Mutating a minibinder against phosphoheptose isomerase

The target is phosphoheptose isomerase: MQINTYNNFYNIYFNSSEFNEVFNRAMDLLNETKKIFFIGNGGSNSICSHMMQDFAKIAKFQTYSFSNPSLITCFSNDFGYENAISEWLEIHFDKNDLLVAISSSGNSQNILNAVEKAHAKFGKVITLSGFKEDNNLRYLGNENFFLNIENYGVVECFHQVILHAMLDEYITRVNE

The starting binder, a 68-residue minibinder, is the first template: DDEEEIEIVDIIIDILEKIVEELMKDIEDDDDGNDDDKEEIMEILVEIYAELRKKRFNLKKRAFKQKR

Nothing here has been made or tested; all structures and binding effects are computed predictions.

Variant 1. Introduced into the binder, M24D and R53F give an improved predicted affinity. On the binder's first helix, Met24 lies against target Lys95 and Phe122, whereas Asp24 forms a salt bridge with Lys95. On the second helix, Phe53 gives up the arginine's salt bridge to target Glu116, keeps the contact with His119 and reaches Asn142. The binder shifts, its Tyr49 gaining a hydrogen bond to target Asn142 and its Glu17 losing a salt bridge to target Lys124. Both the new charge pair and the flat ring plausibly help, but their effects cannot be separated. This variant becomes the template.

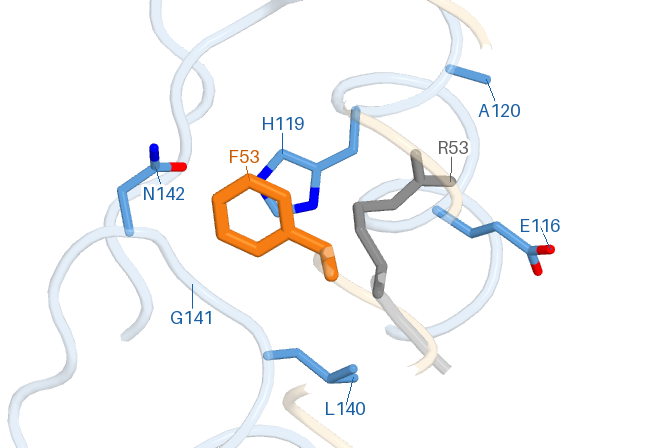
R53F near target Glu116, His119 and Asn142, with the old side chain gray, the new one orange and target residues blue. The close-ups each come from a single predicted structure, whose polar contacts are dashed; the description keeps to bonds found in a majority of the models.

Variant 2. The binder bearing F53R, K54E and R68Q is predicted to engage the target far less tightly than the template does. No reliable bound arrangement emerges, so only the old contacts offer clues. Binder Lys54 pairs with target Glu116, and a glutamate would turn that attraction into repulsion. F53R also removes the ring from target His119 and Asn142, while the binder's terminal Arg68 only grazes target Asp134. The charge reversal is a reasonable suspect, and the template stays.

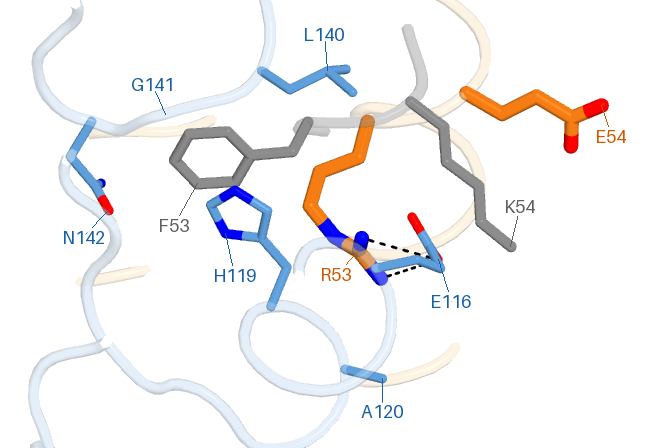
F53R and K54E, with target Glu116, His119 and Asn142.

Variant 3. The modelled interaction between the target and the D24Q, Y49M, K60V variant suffers greatly. This binder cannot be placed with confidence either. Gln24 lacks the charge that pairs with target Lys95. Met49 lacks the ring that rests on target His119 and Phe122, and the hydroxyl that can bond to Asn142. Val60 is much shorter than the lysine lying along target Tyr139. Any of these could matter, and none is kept.

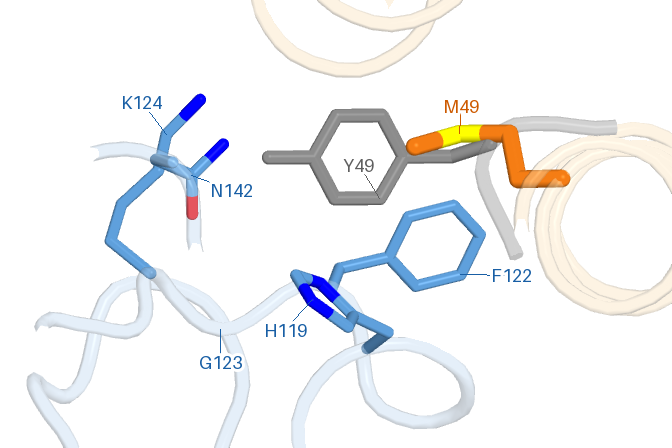
Y49M, with target His119, Phe122 and Asn142.

Variant 4. With F57A, K61L and F64D, predicted affinity goes up. All three sit toward the end of the binder's second helix, facing a target loop. Ala57 still touches target Tyr139 and Leu140, though it loses Asn136. Leu61 gives up the lysine's hydrogen bonds to target Asn136 and the Asp134 backbone, and rests against Asp134 and Tyr139. Phe64 lies against acidic target Glu133 and Asp134, whereas Asp64 forms a salt bridge with Arg138 and a hydrogen bond with Tyr139. A carboxylate seems to suit this polar spot, and less bulk may let the helix settle, since binder Ala50 now meets target His119. The three mutations share the credit and enter the template together.

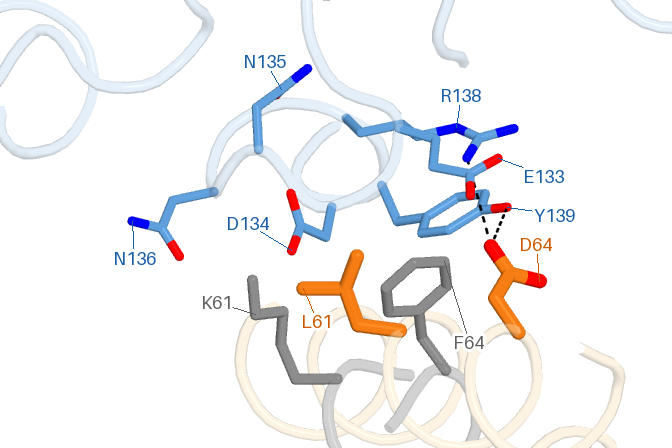
K61L and F64D, with target Asp134, Asn136, Arg138 and Tyr139.

Variant 5. With F53N and D64E, the binder is expected to bind less tightly. Asn53 retains target His119 but loses the ring's contacts with Gly141 and Asn142, and binder Arg56 loses its hydrogen bond to the target Gly141 backbone. The longer Glu64 still bonds to target Tyr139, but loses the Arg138 salt bridge and approaches the like-charged Glu133. Either change could explain the decline, and the template is retained.

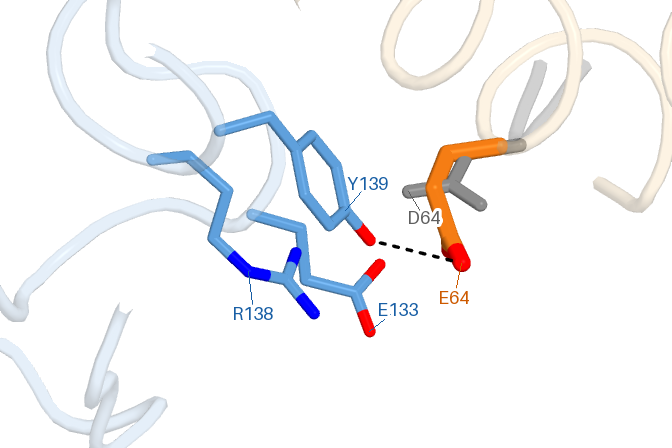
D64E, with target Glu133, Arg138 and Tyr139.

Variant 6. Introduced together, R56Y and L61F severely compromise the predicted affinity. The model finds no dependable binding position. In the template, binder Arg56 donates a hydrogen bond to the target Gly141 backbone, which a stiff tyrosine may be unable to reproduce. Phe61 may also be too bulky for the leucine's place beside target Asp134 and Tyr139. Both mutations are dropped.

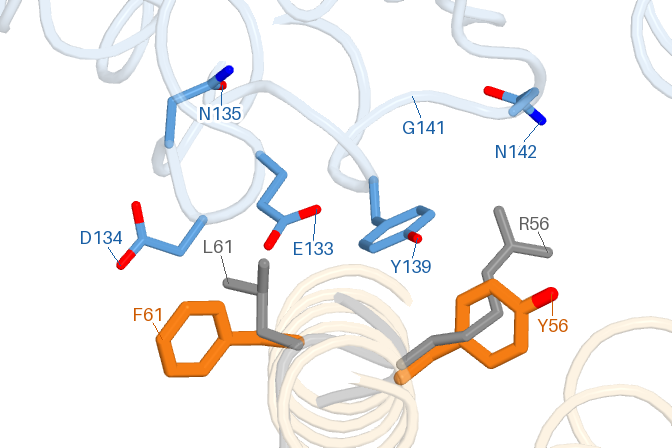
L61F and R56Y laid onto the template's pose, with target Asp134, Tyr139 and Gly141.

Variant 7. The binder bearing Y49F alone is expected to engage the target far less tightly than the template does. The ring still lies on target His119 and Phe122, but without its hydroxyl the hydrogen bond to Asn142 disappears. Nearby, binder Val46 loses target Lys121 and binder Ala50 loses target His119, which a restored salt bridge from binder Glu17 to target Lys124 does not appear to offset. The hydroxyl probably helps seat this stretch of helix, so Tyr49 stays.

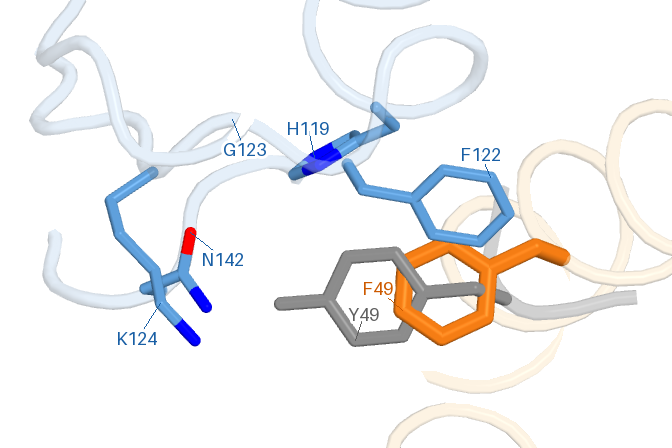
Y49F, with target His119, Phe122 and Asn142.

Variant 8. The computed interaction between the target and the L61I variant is essentially unaffected. Isoleucine touches target Asp134 and Tyr139 just as leucine does, although binder Val46 slips off target Lys121. The site appears to accept either branching pattern in an aliphatic side chain of this size. The template keeps Leu61.

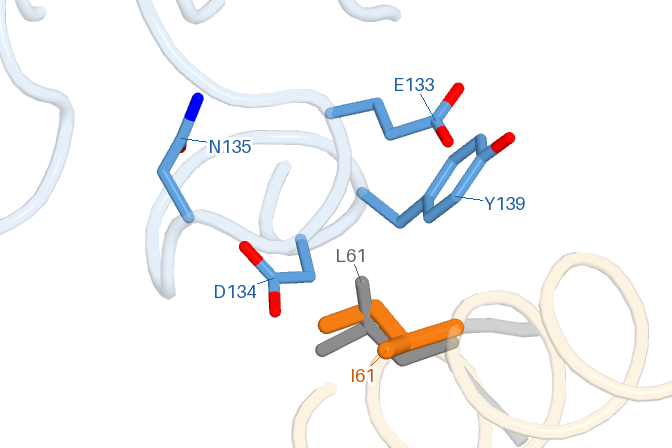
L61I, with target Asp134 and Tyr139.

Variant 9. With E17D, Y49I and L61Y, predicted affinity goes sharply down. Ile49 still meets target His119 and Phe122 but cannot hydrogen-bond to Asn142, while Tyr61 keeps the leucine's partners, target Asp134 and Tyr139. The binder shifts: its Asp17 pairs with target Lys95 while its Asp24 loses that salt bridge, its Val46 leaves target Lys121 and Phe122, and its Asp64 nears the like-charged target Glu18. Losing Tyr49 could be enough, judging by variant 7, though the other mutations may contribute. The template stands.

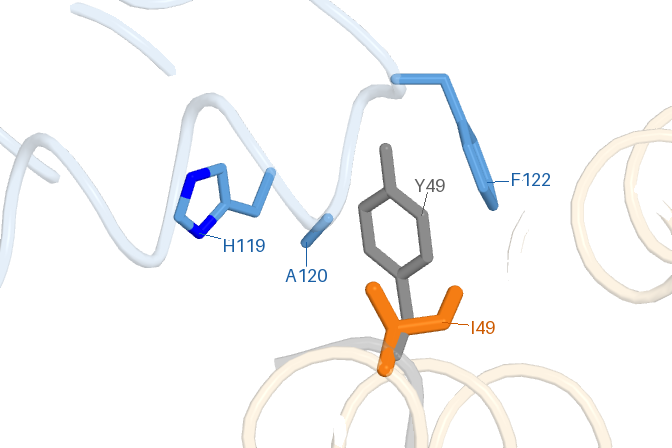
Y49I, with the old binder laid onto the new pose beside target His119, Ala120 and Phe122.

Variant 10. With Y49K, A57N and K60L, the binder is expected to bind far less tightly. Lys49 lies along target His119 and Phe122 but bonds to the Gly123 backbone in place of Asn142. Asn57 adds hydrogen bonds to the backbone of target Asn136 and Tyr139, and Leu60 preserves the contact with Tyr139. Meanwhile, binder Ala50 loses target His119 and binder Arg56 loses target Gly141. The new hydrogen bonds apparently cannot make up for the disrupted seating, and nothing is carried forward.

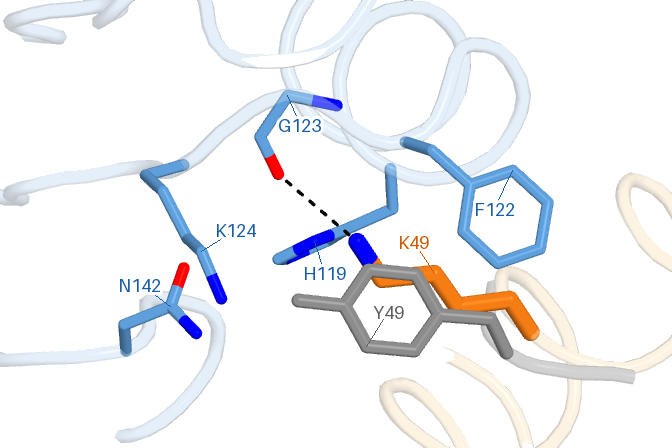
Y49K, with target His119, Phe122, Gly123 and Asn142.

Variant 11. Introduced on its own, V46A improves the predicted affinity. On the binder's second helix, valine touches target Ala120, Lys121 and Phe122, whereas alanine keeps only Ala120 and Phe122. On the first helix, Val20 gains target Lys95 and Glu17 leaves target Phe122. The contacts alone do not explain the gain, but alanine favors a helix more than valine does, and its small size may ease the fit. This variant becomes the template.

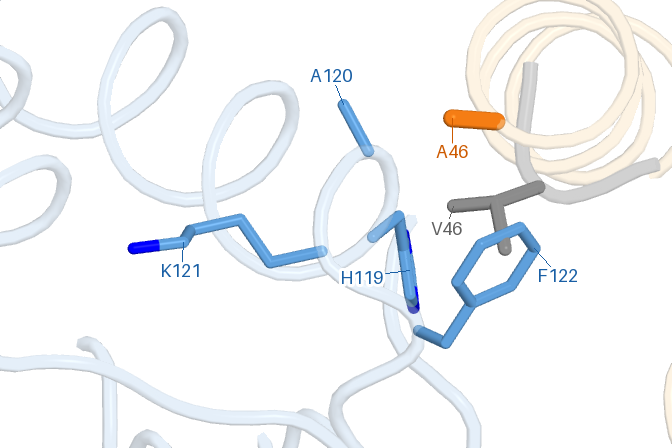
V46A, with target Ala120, Lys121 and Phe122.

Variant 12. The binder bearing E21L and A46E is predicted to engage the target less tightly than the template does. Binder Glu21 forms a salt bridge with target Lys95, while Leu21 finds no lasting partner. Glu46 still touches target Ala120 and Phe122, but brings an unpaired charge to nonpolar side chains. Both changes are plausible costs, and neither is adopted.

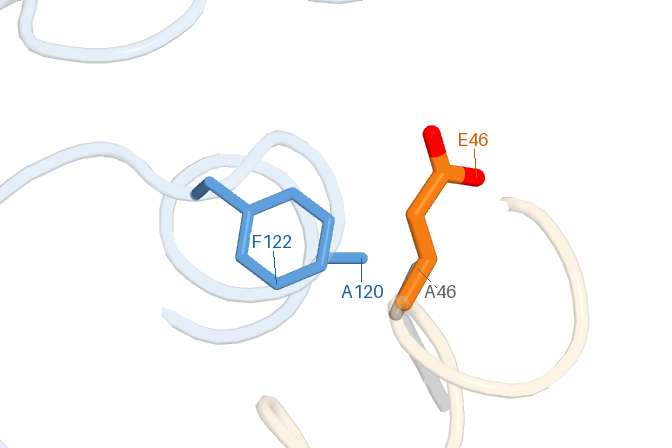
A46E, with target Ala120 and Phe122.

Variant 13. The modelled interaction between the target and the E17Y, D64E variant is about unchanged. Binder Glu17 only brushes target Lys124, whereas Tyr17 hydrogen-bonds to Asn96. Glu64 again keeps the bond to target Tyr139 and loses the Arg138 salt bridge, and binder Asp24 sits less closely against target Lys95. A gain may be cancelling a loss, or both mutations may be mild, which would point to F53N as the main cost in variant 5. The template does not change.

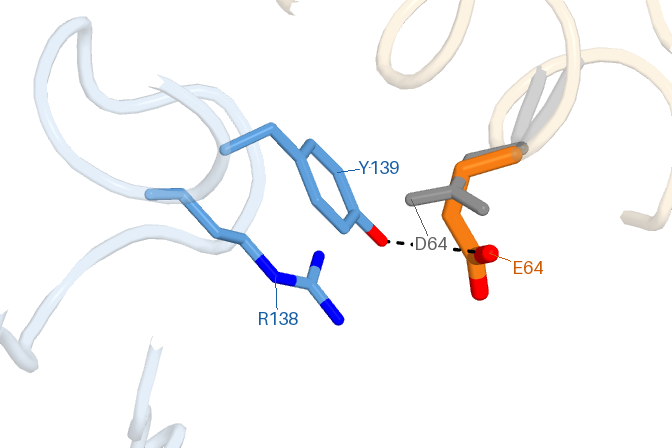
D64E, with target Arg138 and Tyr139.

Variant 14. With E5Q, predicted affinity stays about level. Position 5 lies near the start of the binder's first helix, and neither glutamate nor glutamine makes lasting contact with the target. A charge away from the interface seems to matter little, and Glu5 remains.

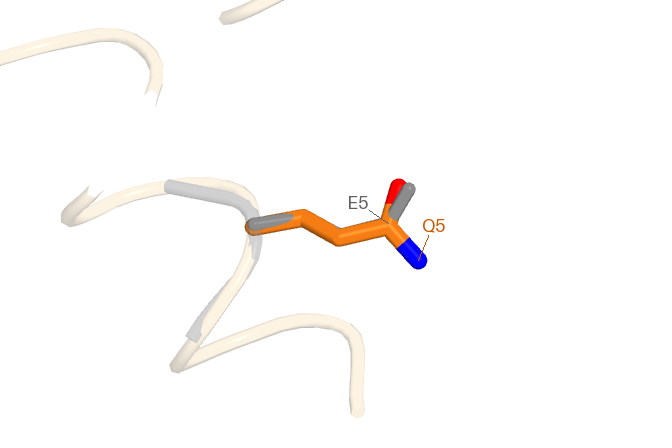
E5Q, with no target residue close enough to be drawn.

Variant 15. With R62A, the binder is expected to bind about as tightly as before. Although position 62 follows the interface residue Leu61, neither arginine nor alanine engages the target there, presumably because the helix turns it away. The template keeps Arg62.

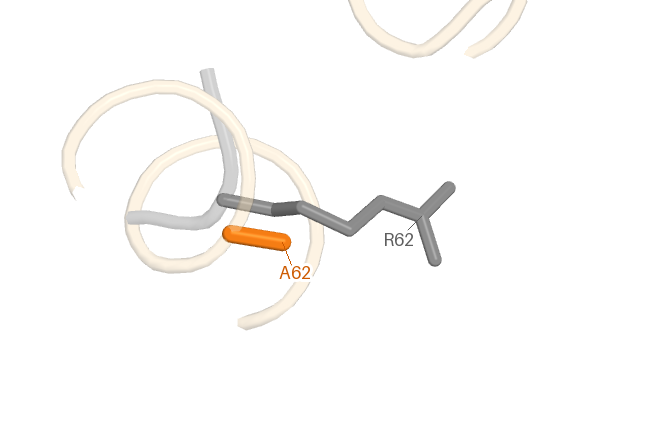
R62A, with no target residue near enough to show.

Variant 16. Introduced into the binder, E7A and F53H compromise the predicted affinity. Position 7, on the first helix, has no stable target contact with either residue. His53 keeps target His119 but loses Asn142, as Asn53 does, and binder Val20 loses target Lys95. The smaller, more polar ring is the likelier cause, and both mutations are discarded.

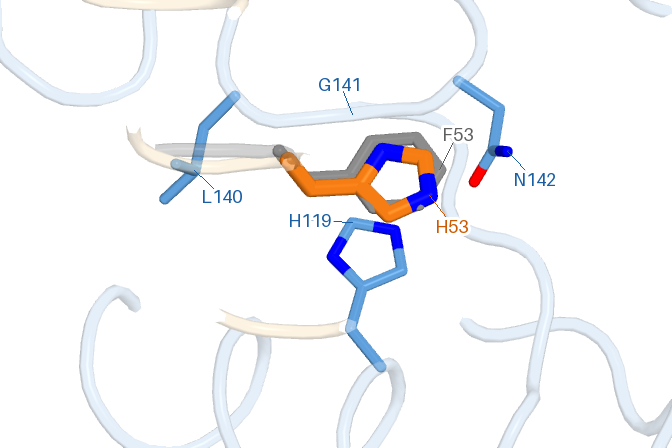
F53H, with target His119, Gly141 and Asn142.

The best design overall is variant 11, which carries M24D, V46A, R53F, F57A, K61L and F64D. It is predicted to bind far more tightly than the starting binder, through a confidently modelled interface.

Its sequence is: DDEEEIEIVDIIIDILEKIVEELDKDIEDDDDGNDDDKEEIMEILAEIYAELFKKRANLKLRADKQKR

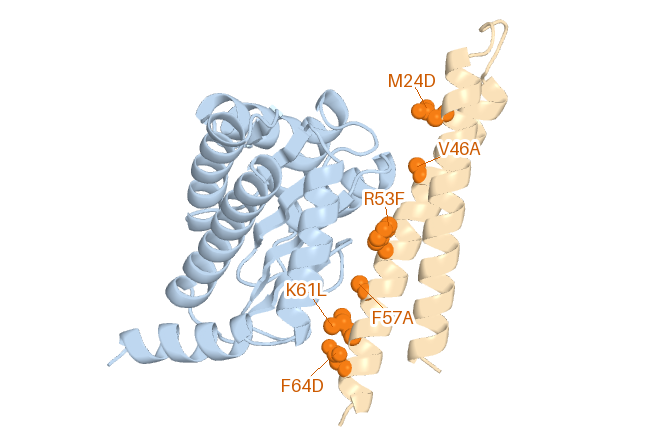
The final complex, with the target pale blue, the binder pale orange and side chains that differ from the start shown as orange spheres.

Against this target, the predictions favor a helix that lays aromatic rings on His119 and Phe122, with small residues beside them. At binder position 49 they favor tyrosine: every variant replacing it fares far worse, including the one that removes only the hydroxyl, although the bond to target Asn142 is not a steady feature of the final model. Position 53 does best with phenylalanine, spanning target His119 and Asn142, and position 46 with alanine. Binder Val20, Met42 and Leu45 add nonpolar cover over target Phe122. Around target Tyr139, the favored set is a small Ala57, a long Lys60 and leucine or isoleucine at binder position 61.

The predictions also favor matched polar groups around this core, although the evidence comes from combined mutations. Acidic binder residues 21 and 24 face target Lys95, binder Lys54 pairs with target Glu116, and binder Arg56 reaches the target Gly141 backbone. Binder Asp64 meets target Arg138 and Tyr139, with glutamate tolerated in one setting. Binder positions 5 and 62 appear to matter little. Above all, the models argue against losing Tyr49. More tentatively, they disfavor smaller polar residues at binder position 53, an acid at 46 or 54, and an aromatic ring at 56 or 61.